# Teaching an Antibody Fv to Hold a Transcriptional Regulator

The target is an XRE family transcriptional regulator from Priestia, and the sequence shown may be only one domain of it. Proteins of this family typically bind DNA through a helix-turn-helix fold.

Target sequence: MLWQEKAKTKLGKFLHKYDIPQSELHKWTNKYVSQTMISRMCVEKEYTPTTDKVNAILKALRKYVDNDVTYEDFWM

The binder is an antibody Fv, a heavy and a light variable domain, numbered here sequentially along each chain.

Starting design: VH: EVQLQQSGAELVKPGASVKLSCKASGYTFTFNPIHWVKQRPGQGLEWIGLIGRYSGYTYYNEKFKTRATLTVDKSSSTAYMQLSSLTSEDSAVYYCARLIAKRTSDIFDVWGTGTTVTVSS VL: QIVLTQSPALMAASPGEKVTITCSVSSSVSTRNLHWYQQKSETSPKPWIYGTSNLASGVPIRFSGSGSGTSYSLTISSLEAEDAATYYCQQVYEDPFTFGGGTKLEIK

In silico complex, binder last:
Amino acid sequence: MLWQEKAKTKLGKFLHKYDIPQSELHKWTNKYVSQTMISRMCVEKEYTPTTDKVNAILKALRKYVDNDVTYEDFWM
Amino acid sequence: EVQLQQSGAELVKPGASVKLSCKASGYTFTFNPIHWVKQRPGQGLEWIGLIGRYSGYTYYNEKFKTRATLTVDKSSSTAYMQLSSLTSEDSAVYYCARLIAKRTSDIFDVWGTGTTVTVSS
Amino acid sequence: QIVLTQSPALMAASPGEKVTITCSVSSSVSTRNLHWYQQKSETSPKPWIYGTSNLASGVPIRFSGSGSGTSYSLTISSLEAEDAATYYCQQVYEDPFTFGGGTKLEIK
């Protein structure tokens, strides 16, 4: 069932796969990206976050999870 | 440097249980799940299951579900696997490994050194 | 579950020869989720090629990987003695994760 949750987006699937709580990702961005916004990024395929929010998420994931993640891993 | 240190070899009797450990070190706080893999000569590699270190969630290969139990001690960064009702078919090397995302790929980048379990009558 | 069938199970080749090992997958998987590991006697498997075609750190450029769908391969352009090992393909596309049966490569 690990890969079969009803995750809506690539980011949502990634957080689930690596057991990363949305609240931790929020903290990793120094609270710059709100938990509500992270939730939208995880469930709304059509949600288009602004560039600054995307960059904050990528910076956090690169620091704490995988230095090699890119925009294309989550938003294309 | 990231390491997964596994417990030492086990010699056990049929029907007994064994508890193997896998201690993670060398990296900052991480949520990478720990996976377990069995290797028997002639049978290759079999994935047993995984445990998430933050939530403790588990997922098992159906083949092992009734006899394997995965647990984690967050305070020591140690994952455990208990195998019960051992038979000679459980004689194998058991590895723990972490799964990471690496640029569009999910790989087992770090493997433990393995624990040899010998089940003898 | 997805079955990976490696061919050949055992082979021997001379230094300098081109070696190709294949991995046939029972249903289509994503190329990013097909990996190769090298294992030498009495050691842990090591990541070797990940995501079908990306060499892991320290892997010589004589190694390459290719494939898509249900058919994948690992190629050594010019075999060296140190390449003697067992090679496993793996899929992590769906649970349970599965491995090929291995290809043991020996030097003549």

The site on the target combines helix and loop. The starting heavy chain met the helical residues Lys17 and Tyr18, the loop residues Asp19 and Pro21, and helical Glu24 beyond them. A second, acidic stretch supplied Asp66 and Asp68. CDR-H2 lay along Asp19, while CDR-H3 reached Tyr18, Lys17 and the acidic stretch. The light chain contributed little beyond Phe97 against the target's Trp3.

Everything below, structures and outcomes alike, was computed from predicted complexes and their interfaces; nothing was measured. Each variant was compared with the current lead, which at first was the starting design.

## Heavy Y54K/light E94V

Once heavy Y54K/light E94V was made, the binder was predicted to grip the target more loosely than the current lead did, so the lead stayed. Heavy Tyr54, in CDR-H2, had rested its ring on the target's Pro21, and its backbone hydrogen-bonded to Asp19. Light Glu94, in CDR-L3, had no lasting contact. Neither new side chain could be placed reliably. Losing the aromatic ring over proline may have hurt, but the mutations were not separated.

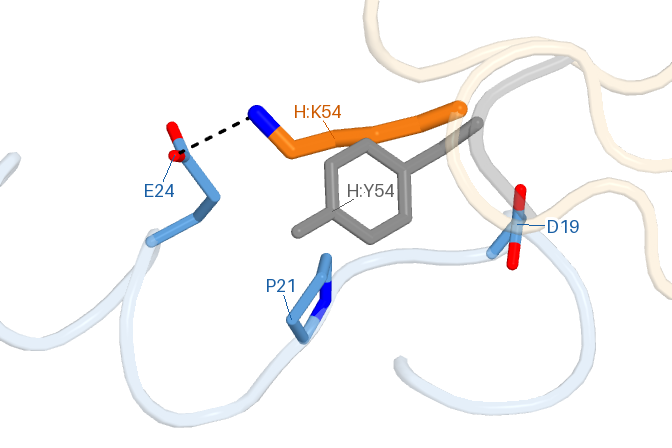
Heavy Y54K beside target Asp19, Pro21 and Glu24, with the old side chain gray, the new one orange and the target blue. The close-ups each come from a single predicted structure, whose polar contacts are dashed; only those that persist from model to model count as bonds in the text.

## Heavy P33N

The heavy P33N variant's predicted affinity probably sank below the current lead's, and the mutation was dropped. Heavy Pro33, in CDR-H1, had sat against the target's Tyr18. The model gave no dependable position for Asn33. A likely reason is that polar asparagine suits the aromatic face of Tyr18 less well than nonpolar proline.

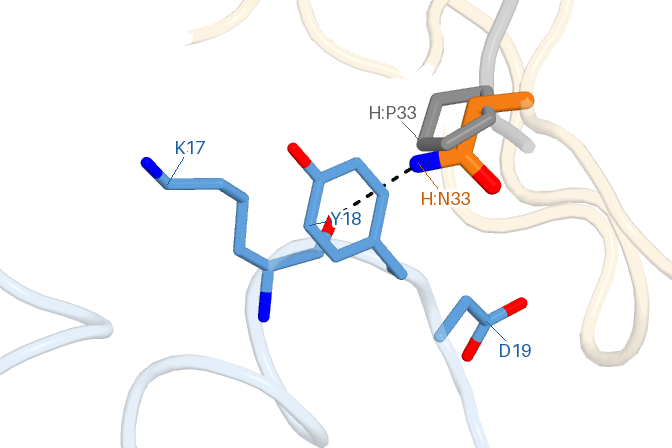
Heavy P33N beside target Lys17, Tyr18 and Asp19.

## Heavy F31N/light E94I

With heavy F31N/light E94I, this binder was predicted to grip the target worse than the current lead, which was kept. Heavy Phe31, in CDR-H1, had lain against the target's Glu24; light Glu94 again had nothing stable to touch. The placement of both replacements was uncertain. Asparagine offers less nonpolar surface than phenylalanine, which may explain part of the loss, though the light-chain mutation could also have contributed.

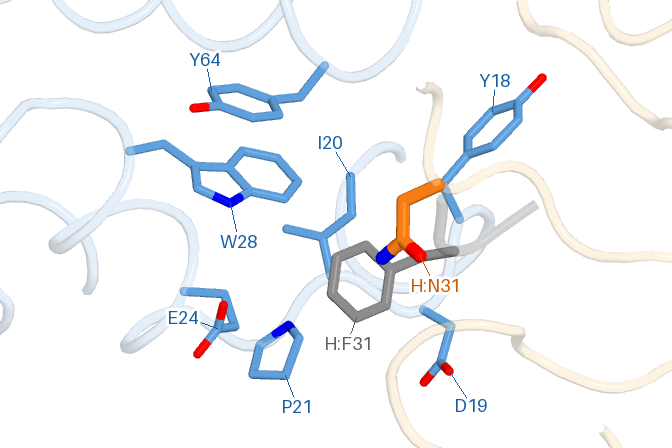
Heavy F31N among target Tyr18, Asp19, Ile20, Pro21, Glu24, Trp28 and Tyr64.

## Heavy Y54L/D106E

Once heavy Y54L/D106E was made, the binder was expected to hold the target more loosely than the current lead did, and the lead did not change. Tyr54 had covered the target's Pro21. Asp106, in CDR-H3, had formed a salt bridge with Lys17 and a hydrogen bond to Tyr18. Neither Leu54 nor Glu106 had a trustworthy modelled position. Glutamate keeps the negative charge but is longer, so its fit may have suffered; the loss of the tyrosine ring is an equally open explanation.

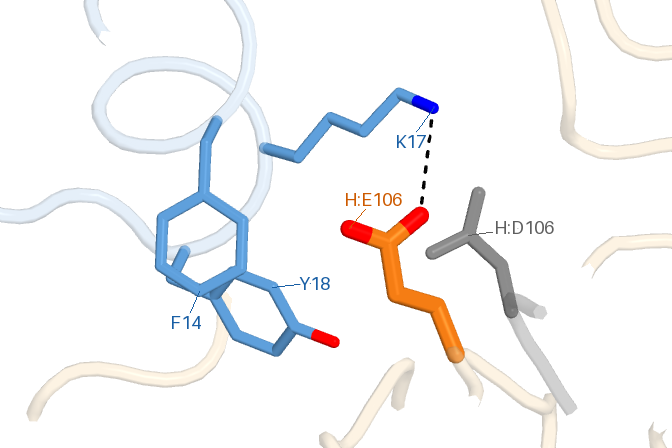
Heavy D106E beside target Phe14, Lys17 and Tyr18.

## Heavy G52R/A101K

The heavy G52R/A101K variant's predicted affinity probably fell below the current lead's, so neither mutation was carried forward. Gly52, in CDR-H2, had only grazed the target's Asp19. Ala101, in CDR-H3, had nestled against Phe14, Tyr18 and Asp66, with a backbone hydrogen bond to Tyr18. The new side chains were not confidently located. Long, charged side chains may crowd places where small ones fitted, but the pair leaves the blame unassigned.

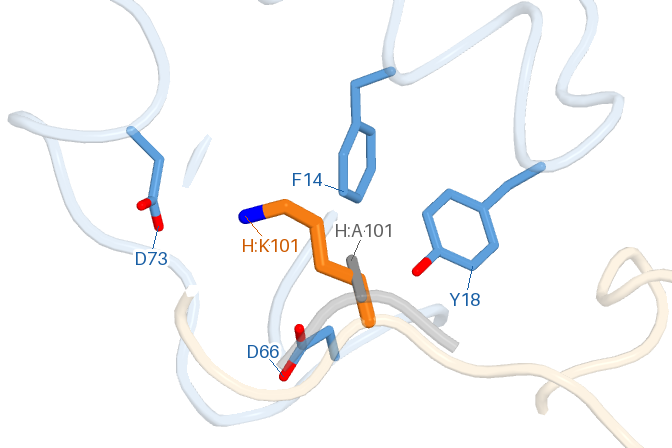
Heavy A101K beside target Phe14, Tyr18, Asp66 and Asp73.

## Heavy S55N/L99F

With heavy S55N/L99F, this binder was predicted to grip the target worse than the current lead, which remained in place. Ser55, in CDR-H2, had hydrogen-bonded to the target's Asp19 through both backbone and side chain. Leu99, in CDR-H3, had made slight contact with Lys17 and Tyr18. The prediction left both replacements unsettled. Both are larger than the originals, so crowding is possible at either position.

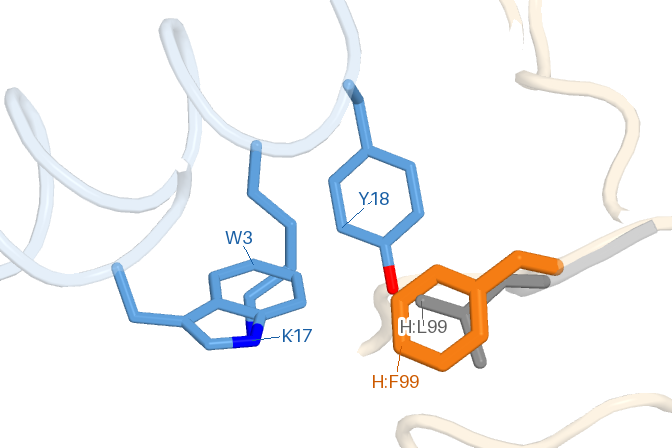
Heavy L99F, laid onto the earlier design's pose, beside target Trp3, Lys17 and Tyr18.

## Heavy I100V/light F97I

Once heavy I100V/light F97I was made, the binder was predicted to grip the target more tightly than the current lead did, and this variant became the new lead. In CDR-H3, Ile100 had made a backbone hydrogen bond to the target's Tyr18; Val100 touched Tyr18 only lightly. In CDR-L3, Phe97 had met Trp3, while Ile97 met both Leu2 and Trp3. Heavy His35 also gained contact with Trp3. The extra nonpolar contact may have helped, but the pair does not show which mutation mattered.

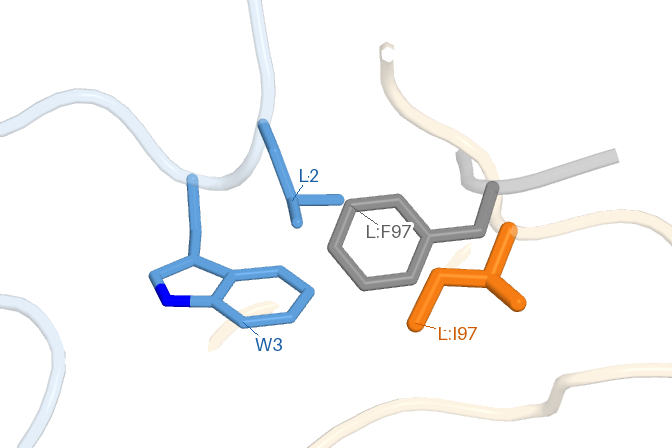
Light F97I beside target Leu2 and Trp3.

## Heavy S55Y

The heavy S55Y variant's predicted affinity probably sank far below the current lead's, and serine was retained. Ser55 still made its backbone and side-chain hydrogen bonds to the target's Asp19. Tyr55 had no clear modelled place there. Its much greater bulk is the likeliest reason.

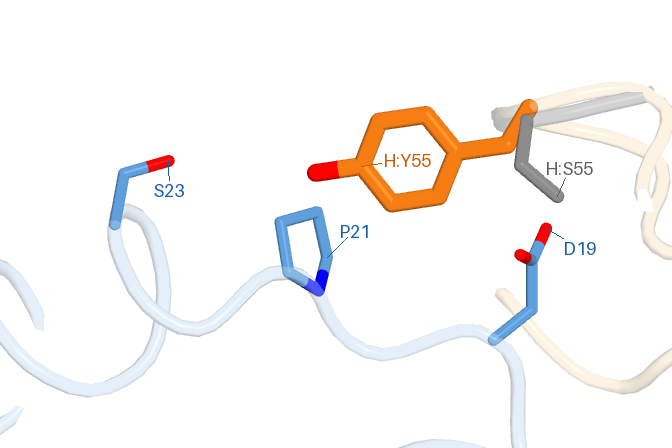
Heavy S55Y beside target Asp19, Pro21 and Ser23.

## Light E94Q

With light E94Q, this binder was predicted to grip the target about as well as the current lead, which was kept. Light Glu94 had brushed the target's Met1 and Leu2, and Gln94 made no lasting contact. So little was at stake that removing the charge probably mattered little.

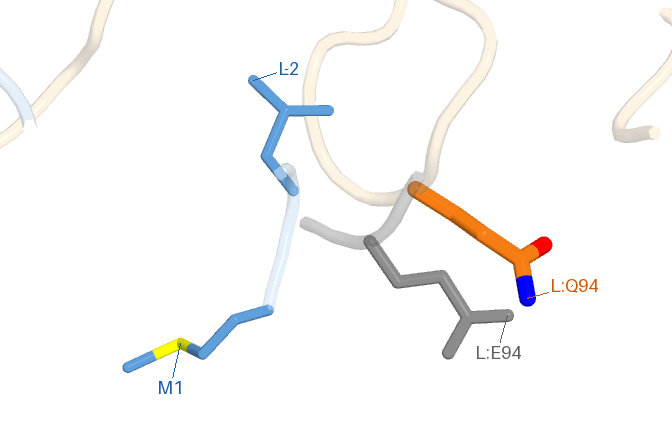
Light E94Q beside target Met1 and Leu2.

## Heavy S55Y/Y57N

Once heavy S55Y/Y57N was made, the binder was predicted to grip the target far more loosely than the current lead did, and the lead stood. Ser55 had held the target's Asp19 by hydrogen bonds, and Tyr57, also in CDR-H2, had lain against His16. Neither replacement settled into a reliable position. S55Y alone had already been predicted to cost a great deal, so the separate effect of Y57N is unclear.

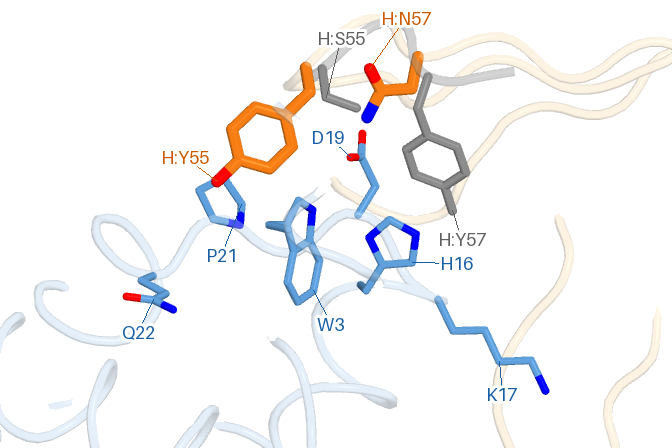
Heavy S55Y/Y57N among target Trp3, His16, Lys17, Asp19, Pro21 and Gln22.

## Heavy T104K

The heavy T104K variant's predicted affinity probably rose far above the current lead's, making it the new lead. Thr104, in CDR-H3, had made a backbone hydrogen bond to the target's Asp66. Lys104 kept that bond, touched Asp68 and Asp73, and formed a salt bridge with Asp73. In exchange, heavy Arg103 lost its contact and salt bridge with Asp68, and heavy Asp106 lost some contact with Lys17. A positive side chain probably suits this cluster of aspartates.

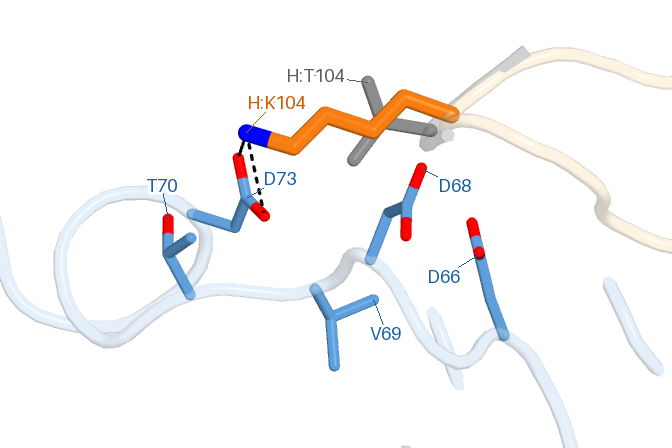
Heavy T104K among target Asp66, Asp68, Val69, Thr70 and Asp73.

## Heavy T30N/K104R

With heavy T30N/K104R, this binder was predicted to grip the target about the same as the current lead, so Thr30 and Lys104 stayed. Position 30, in CDR-H1, had no stable target contact before or after. Arg104 preserved the backbone hydrogen bond to the target's Asp66, contact with Asp68 and the salt bridge with Asp73. Keeping the positive charge is a plausible reason for the small change.

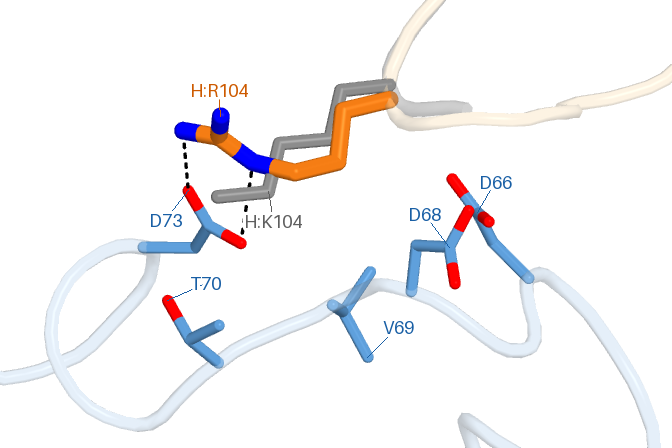
Heavy K104R among target Asp66, Asp68, Val69, Thr70 and Asp73.

## Light I97F

Once light I97F was made, the binder was predicted to grip the target about as tightly as the current lead did, and Ile97 was kept. In this lead, light Ile97 no longer had a lasting target contact, and neither did Phe97. That fits the lack of a clear effect.

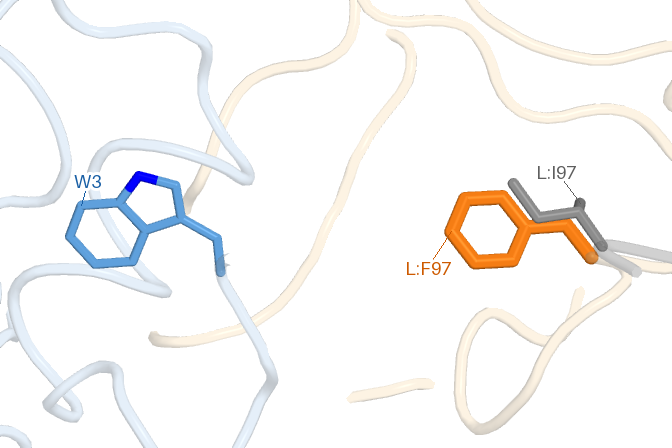
Light I97F beside target Trp3.

## Heavy Y59H

The heavy Y59H variant's predicted affinity probably stayed level with the current lead's, and Tyr59 was retained. This CDR-H2 position had no dependable target contact with either side chain, so little change would be expected.

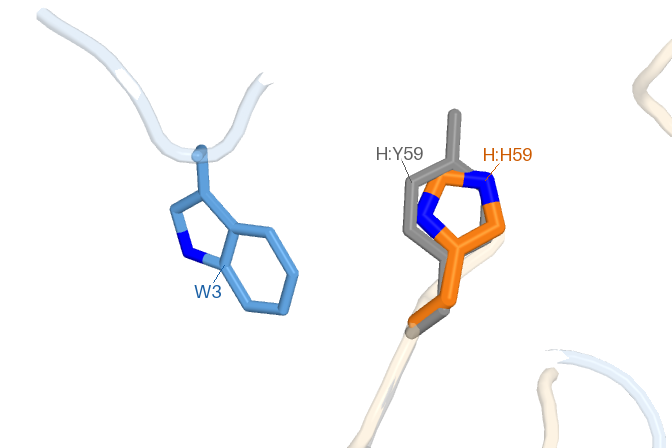
Heavy Y59H beside target Trp3.

## Heavy R53M

With heavy R53M, this binder was predicted to grip the target about the same as the current lead, and Arg53 stayed. Position 53, in CDR-H2, used its backbone to hydrogen-bond to the target's Asp19, and that bond survived. The arginine's charge apparently added little here.

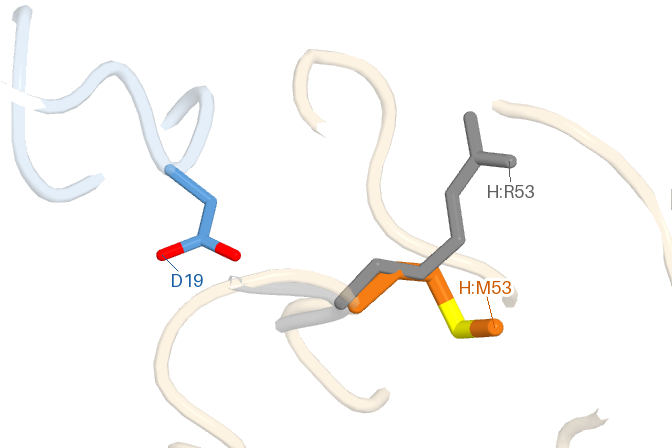
Heavy R53M beside target Asp19.

## Heavy L99I

Once heavy L99I was made, the binder was predicted to grip the target about as tightly as the current lead did, and Leu99 was kept. Neither side chain at this CDR-H3 position held a lasting target contact. The two are also similar in size and polarity.

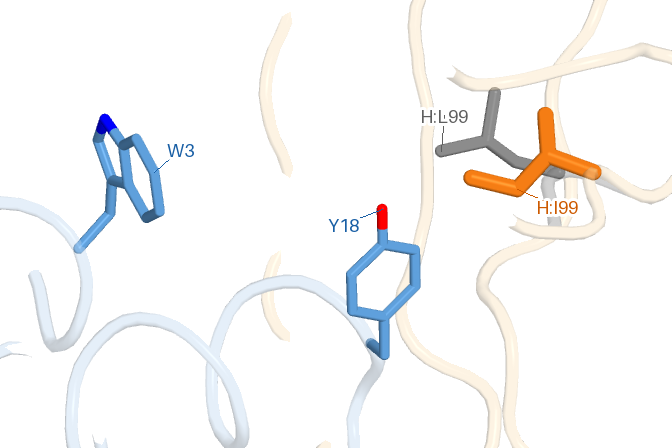
Heavy L99I beside target Trp3 and Tyr18.

## Heavy F29Y/F108Y

The heavy F29Y/F108Y variant's predicted affinity probably rose above the current lead's, and both mutations were carried forward. Phe29, in CDR-H1, had no stable target contact, whereas Tyr29 lay against the target's Tyr64. Position 108, in CDR-H3, had none before or after. Elsewhere, heavy Tyr59 gained a hydrogen bond to His16 and heavy Arg103 regained contact with Asp68, while heavy Phe31 left Glu24 and Lys104 lost some contact with Asp73. The new aromatic contact may have helped, but the mutations were not tested apart.

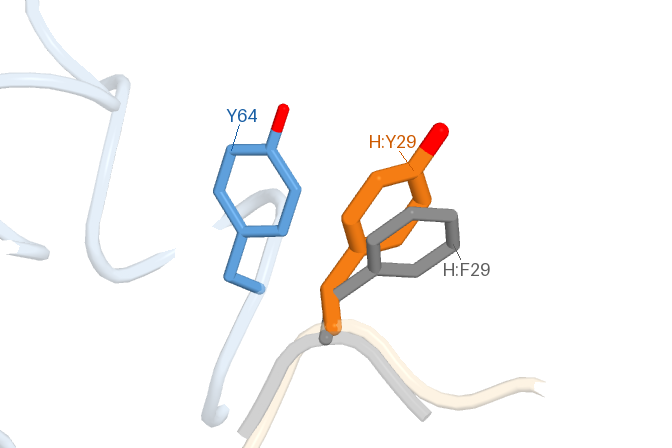
Heavy F29Y beside target Tyr64.

## Heavy P33W/S55Y

With heavy P33W/S55Y, this binder was predicted to grip the target far worse than the current lead, which was kept. Pro33 had touched the target's Tyr18 and Asp19; Trp33 reached Trp3, Lys17, Tyr18 and Asp19. Tyr55 kept the backbone bond to Asp19 and touched Pro21, but the side-chain hydrogen bond of Ser55 was gone. Heavy Tyr57 lost its hydrogen bonds to the backbone of His16 and Lys17, and heavy Thr30 lost contact with Trp28. Those losses may outweigh the gains, though the contacts alone do not settle why the predicted drop was so large.

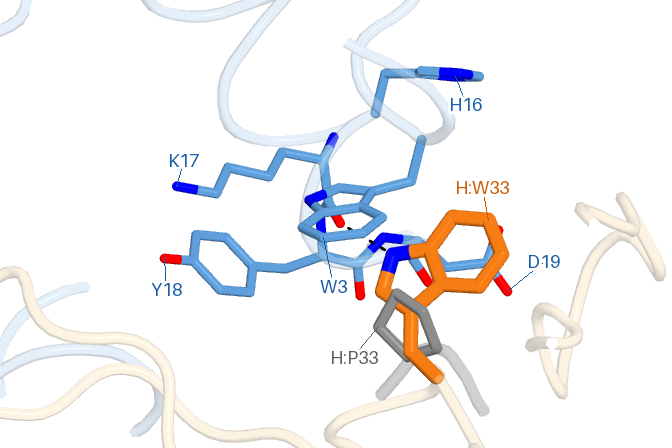
Heavy P33W among target Trp3, His16, Lys17, Tyr18 and Asp19.

## The overall best design

The overall best was the F29Y/F108Y variant, which also carried heavy I100V, heavy T104K and light F97I. Its predicted affinity was far above that of the starting design.

Final design: VH: EVQLQQSGAELVKPGASVKLSCKASGYTYTFNPIHWVKQRPGQGLEWIGLIGRYSGYTYYNEKFKTRATLTVDKSSSTAYMQLSSLTSEDSAVYYCARLVAKRKSDIYDVWGTGTTVTVSS VL: QIVLTQSPALMAASPGEKVTITCSVSSSVSTRNLHWYQQKSETSPKPWIYGTSNLASGVPIRFSGSGSGTSYSLTISSLEAEDAATYYCQQVYEDPITFGGGTKLEIK

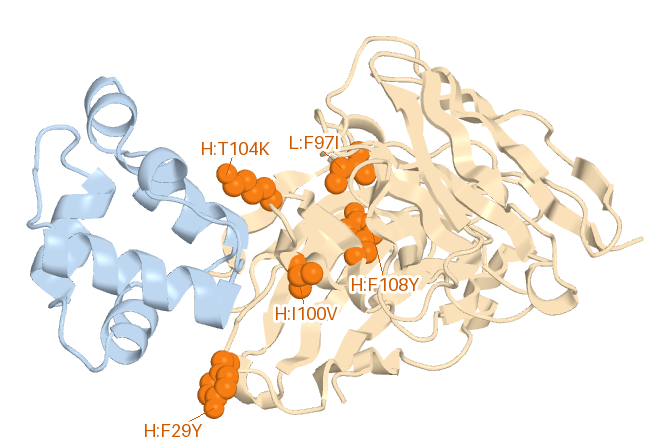
The whole final complex, with the target pale blue, the binder pale orange and the side chains that differ from the start as orange spheres.

## What this target wants from a binder

The predictions favor a heavy chain that does most of the work. Around the target's Asp19, position 55 is best kept as small, polar serine: tyrosine there was predicted to be very costly alone and in both pairs, and asparagine also fared worse, though alongside L99F. Tyr54 appears worth keeping over Pro21, since lysine and leucine both accompanied losses, each with a second mutation. Position 53 seems tolerant because its backbone makes the contact.

Against Tyr18, the predictions favor compact, nonpolar Pro33; asparagine fared worse alone, and tryptophan did so beside S55Y. Small Ala101 and acidic Asp106, which pairs with Lys17, also look worth preserving, with doubt because their replacements were tested only in pairs.

The clearest predicted gain comes from a positive side chain at position 104, facing Asp66, Asp68 and Asp73. Lysine gave it alone, and arginine held level beside T30N. An aromatic residue at position 29, near Tyr64, is promising but less certain. Light positions 94 and 97 offered little leverage in their single tests. The main things to avoid are bulk at position 55 and the loss of positive charge at position 104.